Designing a minibinder against a HEPN domain-containing protein from Dyadobacter

The target is a HEPN domain-containing protein from Dyadobacter.

Target sequence: MAHTEDHLRQATRNLKFLENINQLVTDSLDWQVTTCFYTALHLINAHLANFGMQYKTHHDVDDAINPAHRLSPCKISEDTYKAYKMLYNLSRRSRYLVMVTNNRVVDTGKAELTYCKHQARALRHLNTVLEFYCGQYDAKISLVKIMCGGGDWGCKSSTLLTLVVLKK

Starting binder sequence: SKELLEDAVDLMEMIPDDVPEFDPPTMALLLKMMKYAAKETGNPEAKKLVEEFKNNPDKSKEILEKFIKVMRKILQ

Modelled complex:
Amino acid sequence: MAHTEDHLRQATRNLKFLENINQLVTDSLDWQVTTCFYTALHLINAHLANFGMQYKTHHDVDDAINPAHRLSPCKISEDTYKAYKMLYNLSRRSRYLVMVTNNRVVDTGKAELTYCKHQARALRHLNTVLEFYCGQYDAKISLVKIMCGGGDWGCKSSTLLTLVVLKK
Amino acid sequence: SKELLEDAVDLMEMIPDDVPEFDPPTMALLLKMMKYAAKETGNPEAKKLVEEFKNNPDKSKEILEKFIKVMRKILQ
């Protein structure tokens, strides 16, 4: 069974990876959205580990944390649950966009705009999950800085903010 | 950068689900990541596995596992 600290260590590594690919790897918005989801998943798994729980599938994790399910053993706030679900959906949408972009030489500005929107939303939702975990458990997770070109994304309070989004 | 490649390999390892093969969108993402890693290392076996992954979707999980092992050995 992976312990809480193992999940937090991996989440921290994922945040650093997100920062590095954001700065160093062109055409990586799809990687960034995917990394946002898996960072959040490790935070959720850290939460589950604090209850002595471990699940192998996204469906089982979903069931365990769902605030609408009366019998869910590890409920999280509705806002955090919605953010987690959106991160999963954005990760899947990002992969689909990669597939259709790869099949066309004409990578249009429309595709890039959609990538930017997905990234901005993923960063916002990841921040929601981070604020939940850090607030719930008084945990400290290292600050990272991500350049974001989609939407107006402001820097949150440095006390609880692990993720700083800088408008490009 | 060794650290960047190690983290990319870790992400590739996180993506697999319980099914024996990946769906096409997941294949596209993984292929893009594998191409990046193979190019950065210049390793011939890694490049061969990228082509095998592209051409053999029914064996995609098996080929990815081999790719990850090759990458871990290179980055050791």

All structures and outcomes here are computed rather than measured, so every effect on binding is a prediction.

Is the binder mutant D10W+P24Y+P25D a weaker or stronger partner for the target than its parent, the starting design?

Result: Much weaker, the prediction says. In the parent, D10 forms a salt bridge with target R13, P24 grazes target M99, and P25 rests against target R95, Y96 and M99. The mutant cannot be placed reliably on the target, so its contacts are unknown and no single edit can be blamed. The parent stays.

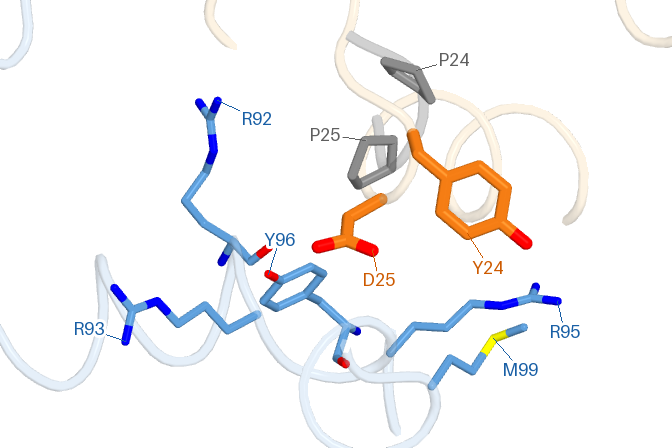
Binder edits P25D and P24Y near target R92, R95, Y96 and M99, with old side chains gray, new ones orange and target residues blue. Throughout, dashed lines are the polar contacts of just the one model drawn; the description keeps to bonds found in a majority of the models.

Where does I15V+P24N stand relative to the parent?

Result: Far behind in predicted binding. The shorter V15 in the binder's first helix still meets target Y38, and binder N24 lies more fully against target M99 than proline does. Elsewhere, binder L11 loses target T34, binder M14 loses target Q10, and binder T26 loses its hydrogen bond to target R92. Either edit may disturb how the helices sit, and neither is kept.

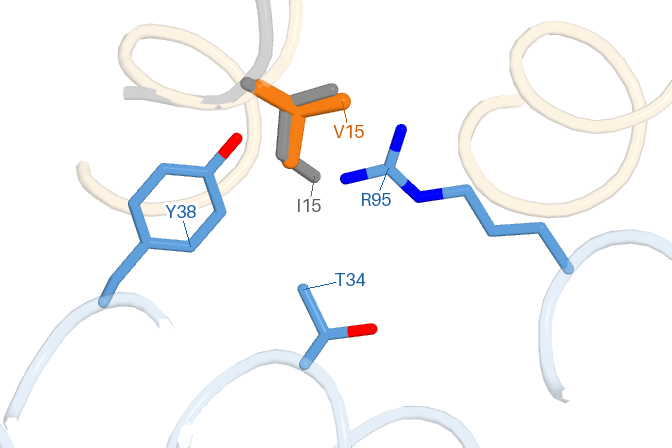
Binder edit I15V with target T34, Y38 and R95.

Is binding to the target preserved in M14Q+D18A?

Result: Preserved and improved, as modelled. Like methionine, binder Q14 lies against target Q10 and Y38, but its amide also hydrogen-bonds to target N14 and H42. D18A gives up only a glancing contact with target T57. The backbone of binder I15 gains a hydrogen bond to target Y38, while binder L11 loses target T34. Matching polar neighbors with a polar side chain plausibly explains the gain, though M14Q is not tested alone. This mutant becomes the parent.

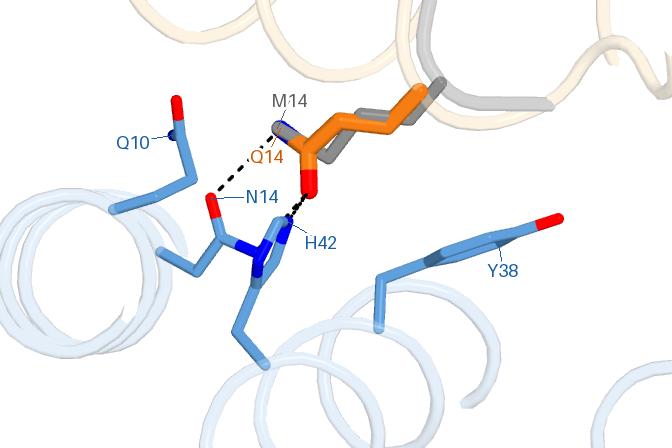
Binder edit M14Q with target Q10, N14, Y38 and H42.

Does P24V+L29E make a weaker or stronger partner?

Result: A much weaker one is predicted. L29, in the binder's second helix, nestles against target D30, T34 and R95. Glutamate there gains a hydrogen bond to T34 and a salt bridge with R95, but brings its negative charge close to D30. Repulsion and the cost of burying a charge may outweigh those gains. Binder V24, now against target M99, could also contribute. Both edits are dropped.

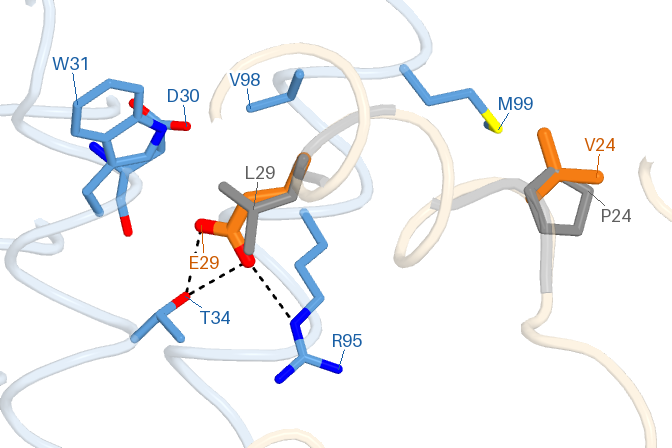
Binder edits L29E and P24V with target D30, T34, R95 and M99.

Where does D23Y+L29R stand against the parent?

Result: Far behind, by prediction. D23Y removes the binder loop's acid that pairs with target R92, and L29R puts a long, positive side chain where leucine meets target D30, T34 and R95. Either could be costly, but the modelled complex is too uncertain to show what the new residues do. The parent is unchanged.

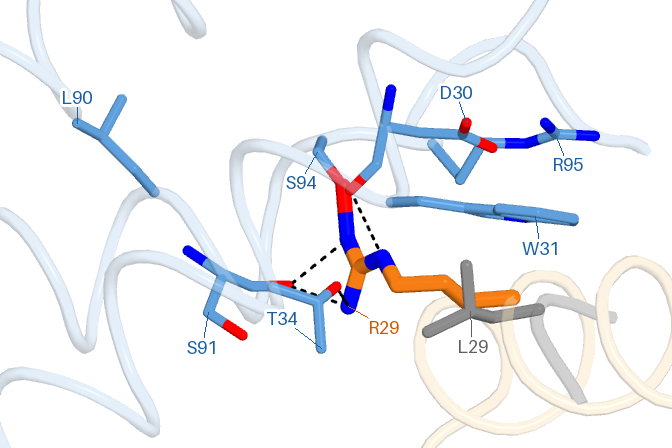
Binder edit L29R with target D30, W31, T34 and R95.

Does binding hold up in D7Q+V19E?

Result: It holds and is predicted to improve. Binder Q7 trades aspartate's salt bridge with target R13 for a hydrogen bond to target N20 and contact with target K16, while staying against target F17. In the binder's loop, V19 has no steady partner, whereas E19 hydrogen-bonds to target Y38 and forms a salt bridge with target R95. These additions appear to outweigh binder I15 losing its contact with target T34 and its backbone hydrogen bond to target Y38. Both edits pass into the new parent.

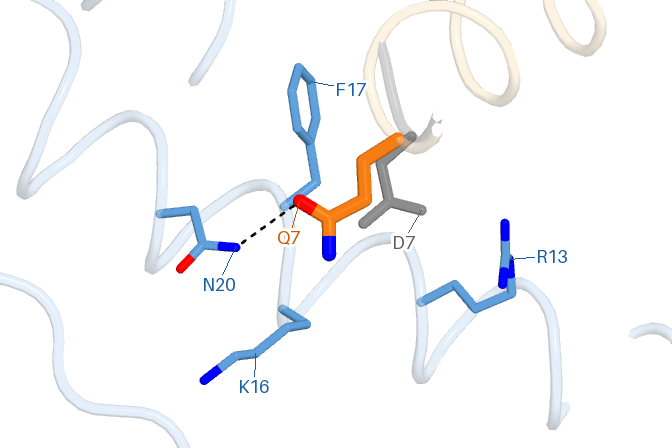
Binder edit D7Q with target R13, K16, F17 and N20.

Is P25A+L29F a weaker or stronger partner for the target?

Result: Apparently neither, as computed. Binder A25 keeps proline's contacts with target R95 and Y96 but no longer reaches M99. Binder F29 retains leucine's neighbors and adds target W31. Binder E19 also gains a salt bridge with target R92, while binder A18 loses target Y38. Position 29 seems to accept a larger nonpolar group, with no evident benefit in this pairing. Neither edit is carried forward here.

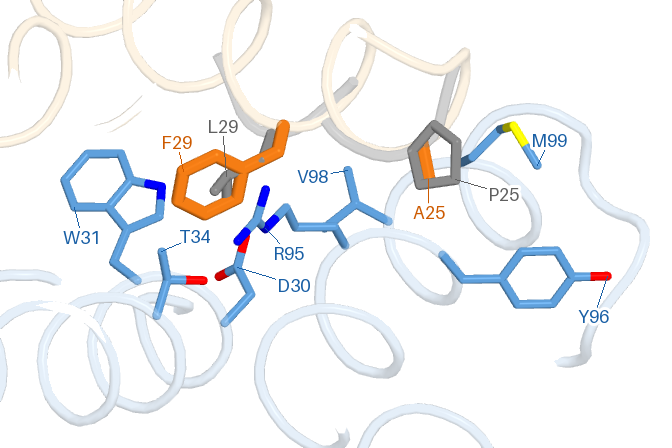
Binder edits L29F and P25A with target D30, W31, T34, R95 and Y96.

How does P25A+E40K compare with the parent?

Result: Level with it in predicted binding. Binder A25 again sits against target R95 and Y96 and lets go of M99. Binder position 40, farther along the second helix, has no lasting target contact as glutamate or lysine, which may be why the charge reversal goes unnoticed. The parent stays.

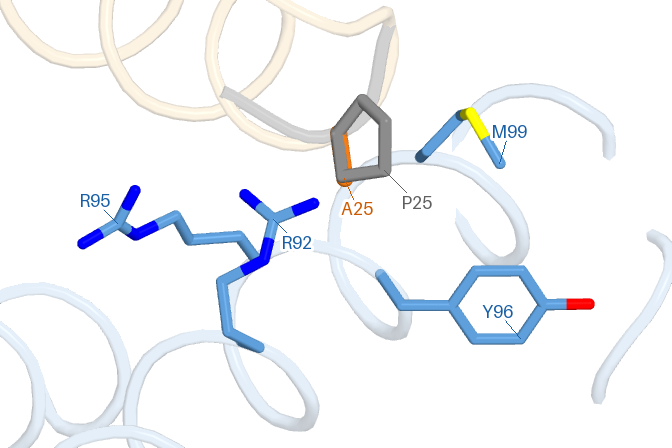
Binder edit P25A with target R92, R95, Y96 and M99.

Is binding preserved in E40K+K54E?

Result: Yes, predicted binding is essentially preserved. These opposite charge reversals lie in the binder's second and third helices, and neither position engages the target before or after. The edits are not kept.

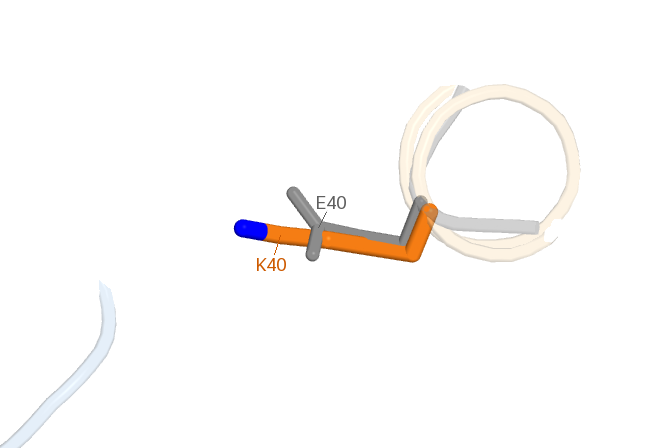
Binder edit E40K, with no target residue close enough to be drawn.

Is P16F+D17E+P25A a weaker or stronger partner?

Result: Stronger, according to the prediction. In the binder's first helix, position 16 has no steady target contact as proline or phenylalanine, and position 17 only brushes target K56 with either acid. Binder A25 keeps target R95 and Y96 but not M99. Elsewhere, binder L11 regains target T34 and binder E19 adds a salt bridge with target R92.

The edited residues' own contacts do not explain the gain. Since earlier mutants with P25A come out level, the changes at 16 and 17 may help the adjoining loop settle, but this is an inference. All three edits enter the parent.

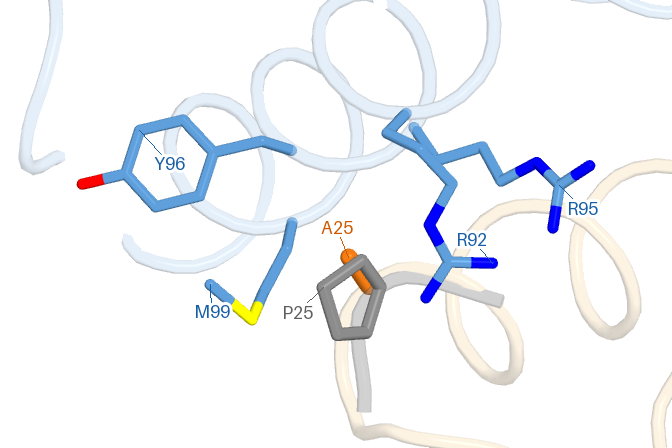
Binder edit P25A beside target R92, R95, Y96 and M99.

Where does Q14E+A28I stand relative to the parent?

Result: Behind it, as modelled. Binder E14 still hydrogen-bonds to target N14 and H42 and lies against Y38 and H42, but loses target Q10. Binder I28 touches target M99, whereas alanine meets both V98 and M99. Binder A25 gains target M99, but binder L11 loses target T34, and binder K32 loses its salt bridge with target D27 and its packing against D30. The charge at 14 or the branched bulk at 28 could be responsible, and both edits are dropped.

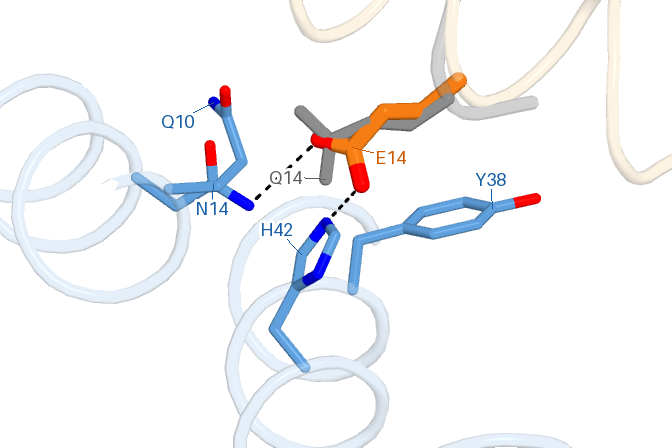
Binder edit Q14E with target Q10, N14, Y38 and H42.

Does D10N+A28E preserve binding to the target?

Result: Yes, the computed outcome is about the same. Binder N10 exchanges the salt bridge with target R13 for a hydrogen bond to target Q10, and binder E28 keeps target M99 but not V98. Binder L11 and L29 lose target T34, and binder K32 loses its salt bridge with target D27. New contacts may compensate, as binder A25, K32 and M33 reach target M99, W31 and F17, respectively. The parent is retained.

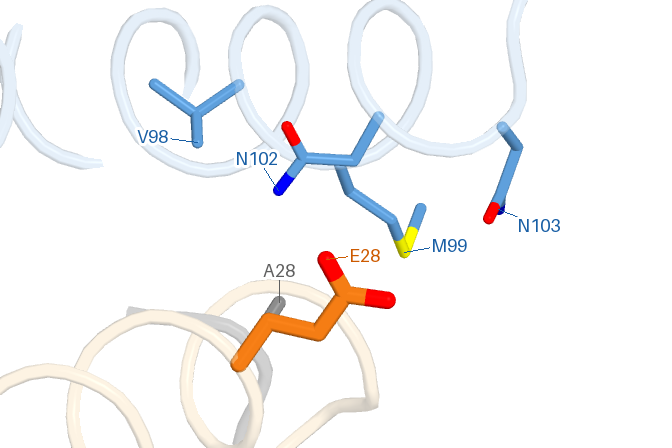
Binder edit A28E with target V98, M99, N102 and N103.

Does A18G+P24F make a weaker or stronger partner?

Result: Neither, the prediction suggests. Binder A18 leans on target Y38, while glycine instead makes a backbone hydrogen bond to target H58. Binder F24 only skims target M99, as proline does. Binder D10 gains a hydrogen bond to target Q10, while the second helix sheds some contacts with target V98, T34 and D27. Proline at 24 thus seems dispensable, despite its replacement in several much poorer mutants. Neither edit is kept.

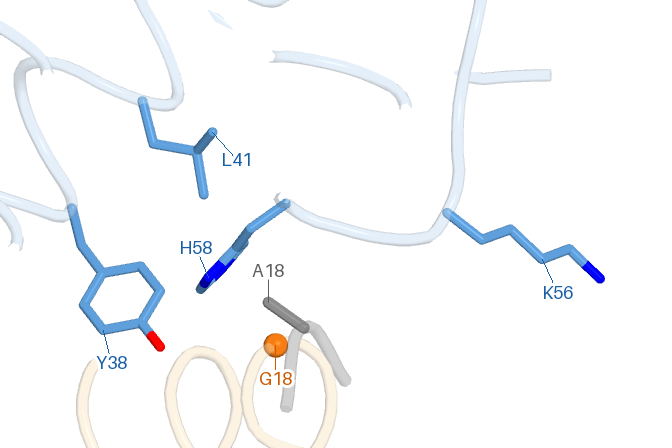
Binder edit A18G with target Y38, L41, K56 and H58.

How does L11M+D23N+K32Y compare with the parent?

Result: It falls behind in predicted binding. Binder M11 keeps target F17 and Y38 but swaps T34 for T35. Neutral N23 in the binder's loop loses the salt bridge with target R92. Binder Y32 merely grazes target W31, giving up lysine's salt bridges with target D27 and D30 and its hydrogen bond to the D27 backbone. The binder shifts, and its E19 and T26 lose their polar links to target R95. Lost charge pairing is a likely cause, though the edits cannot be separated. The parent stays.

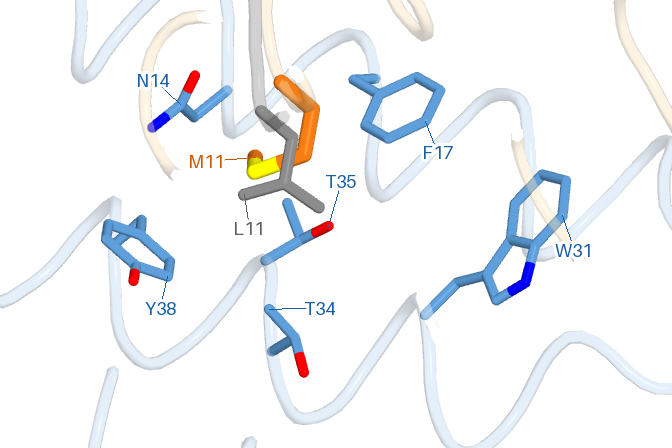
Binder edit L11M with target F17, T34, T35 and Y38.

Is binding preserved in A25G+K61R?

Result: Yes, it is expected to be essentially unchanged. Without alanine's methyl group, binder G25 makes only light contact with target R95, Y96 and M99, but binder P24 settles against M99, perhaps making up the difference. Position 61, in the binder's fourth helix, has no steady target contact as lysine or arginine. The edits are not carried forward.

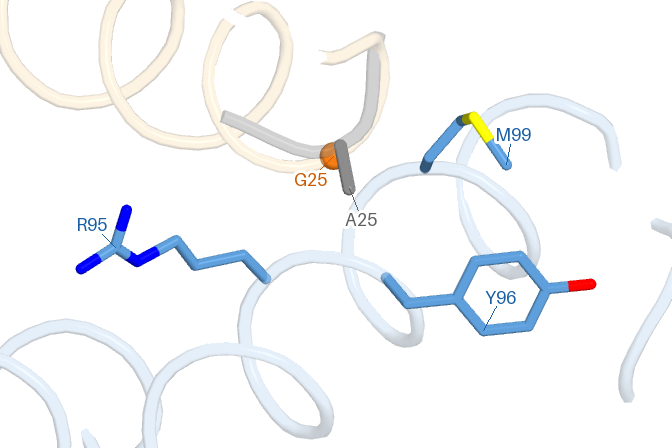
Binder edit A25G with target R95, Y96 and M99.

Is A8F+A25Y+K32Y a weaker or stronger partner for the target?

Result: Much weaker, as predicted. Binder F8 adds target W31 to alanine's contact with F17, and binder Y25 adds target M99 to R95 and Y96. Binder Y32 leaves target D27 and D30 for target V98, N103 and R104, with a hydrogen bond to the backbone of target N102. Meanwhile binder L11 loses target T34, and binder Q14 and A18 lose target Y38. The large rings may prop the first helix out of place, compounding the loss of lysine's salt bridges. The edits are dropped.

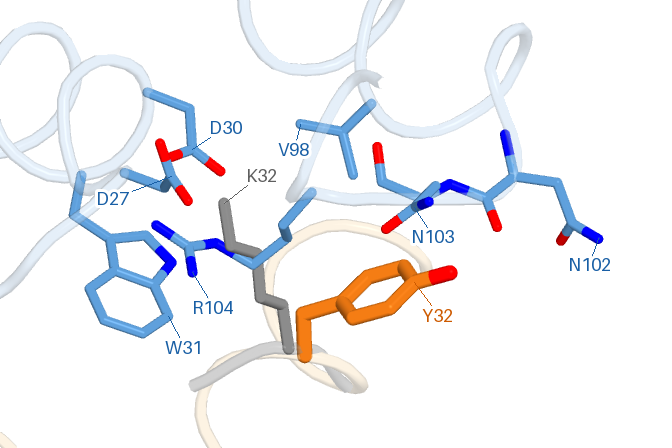
Binder edit K32Y with target D27, D30, V98, N102, N103 and R104.

The best design overall is the last parent, which carries D7Q+M14Q+P16F+D17E+D18A+V19E+P25A. It is predicted to be a far better partner than the starting design, and its interface is modelled with confidence.

Final binder sequence: SKELLEQAVDLMEQIFEAEPEFDPATMALLLKMMKYAAKETGNPEAKKLVEEFKNNPDKSKEILEKFIKVMRKILQ

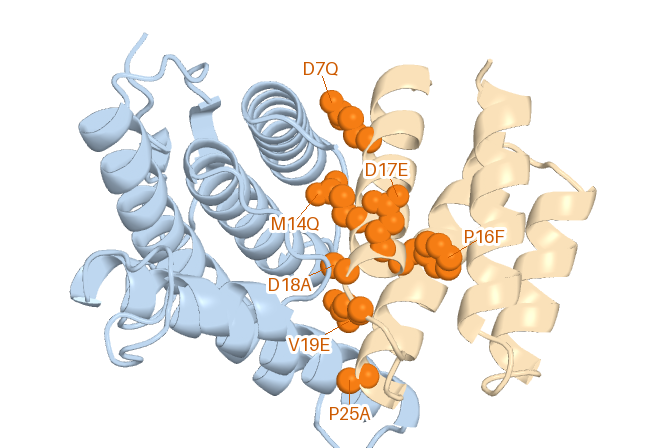
The whole final complex, with the target pale blue, the binder pale orange and side chains that differ from the start as orange spheres.

Against this target, the predictions favor two helices with a nonpolar face and well-matched polar groups around it. On the binder's first helix, L4, A8, L11, I15 and A18 cover target F17, T34 and Y38. On the second, L29 meets target D30, T34 and R95, while M33 and Y36 cover target W31. Small side chains at binder 25 and 28 suffice for the target surface from R95 to M99.

The favored polar residues, whose effects are never isolated, include binder glutamine at 14 for target N14 and H42, and at 7 for target N20. Acidic E19 and D23 in the binder's loop, helped by the hydroxyl-bearing T26, engage the target's R92 and R95 patch, and binder K32 supplies a positive charge for target D27 and D30. Binder D10 pairs with target R13 but appears replaceable.

The predictions argue against a charge at binder 29, removing the acid at 23, tyrosine in place of K32, and adding several large rings to the interface at once. I15V and Q14E also deserve caution, although each of these warnings rests on combined edits. The changes tried away from the interface, at binder 40, 54 and 61, bring no predicted benefit.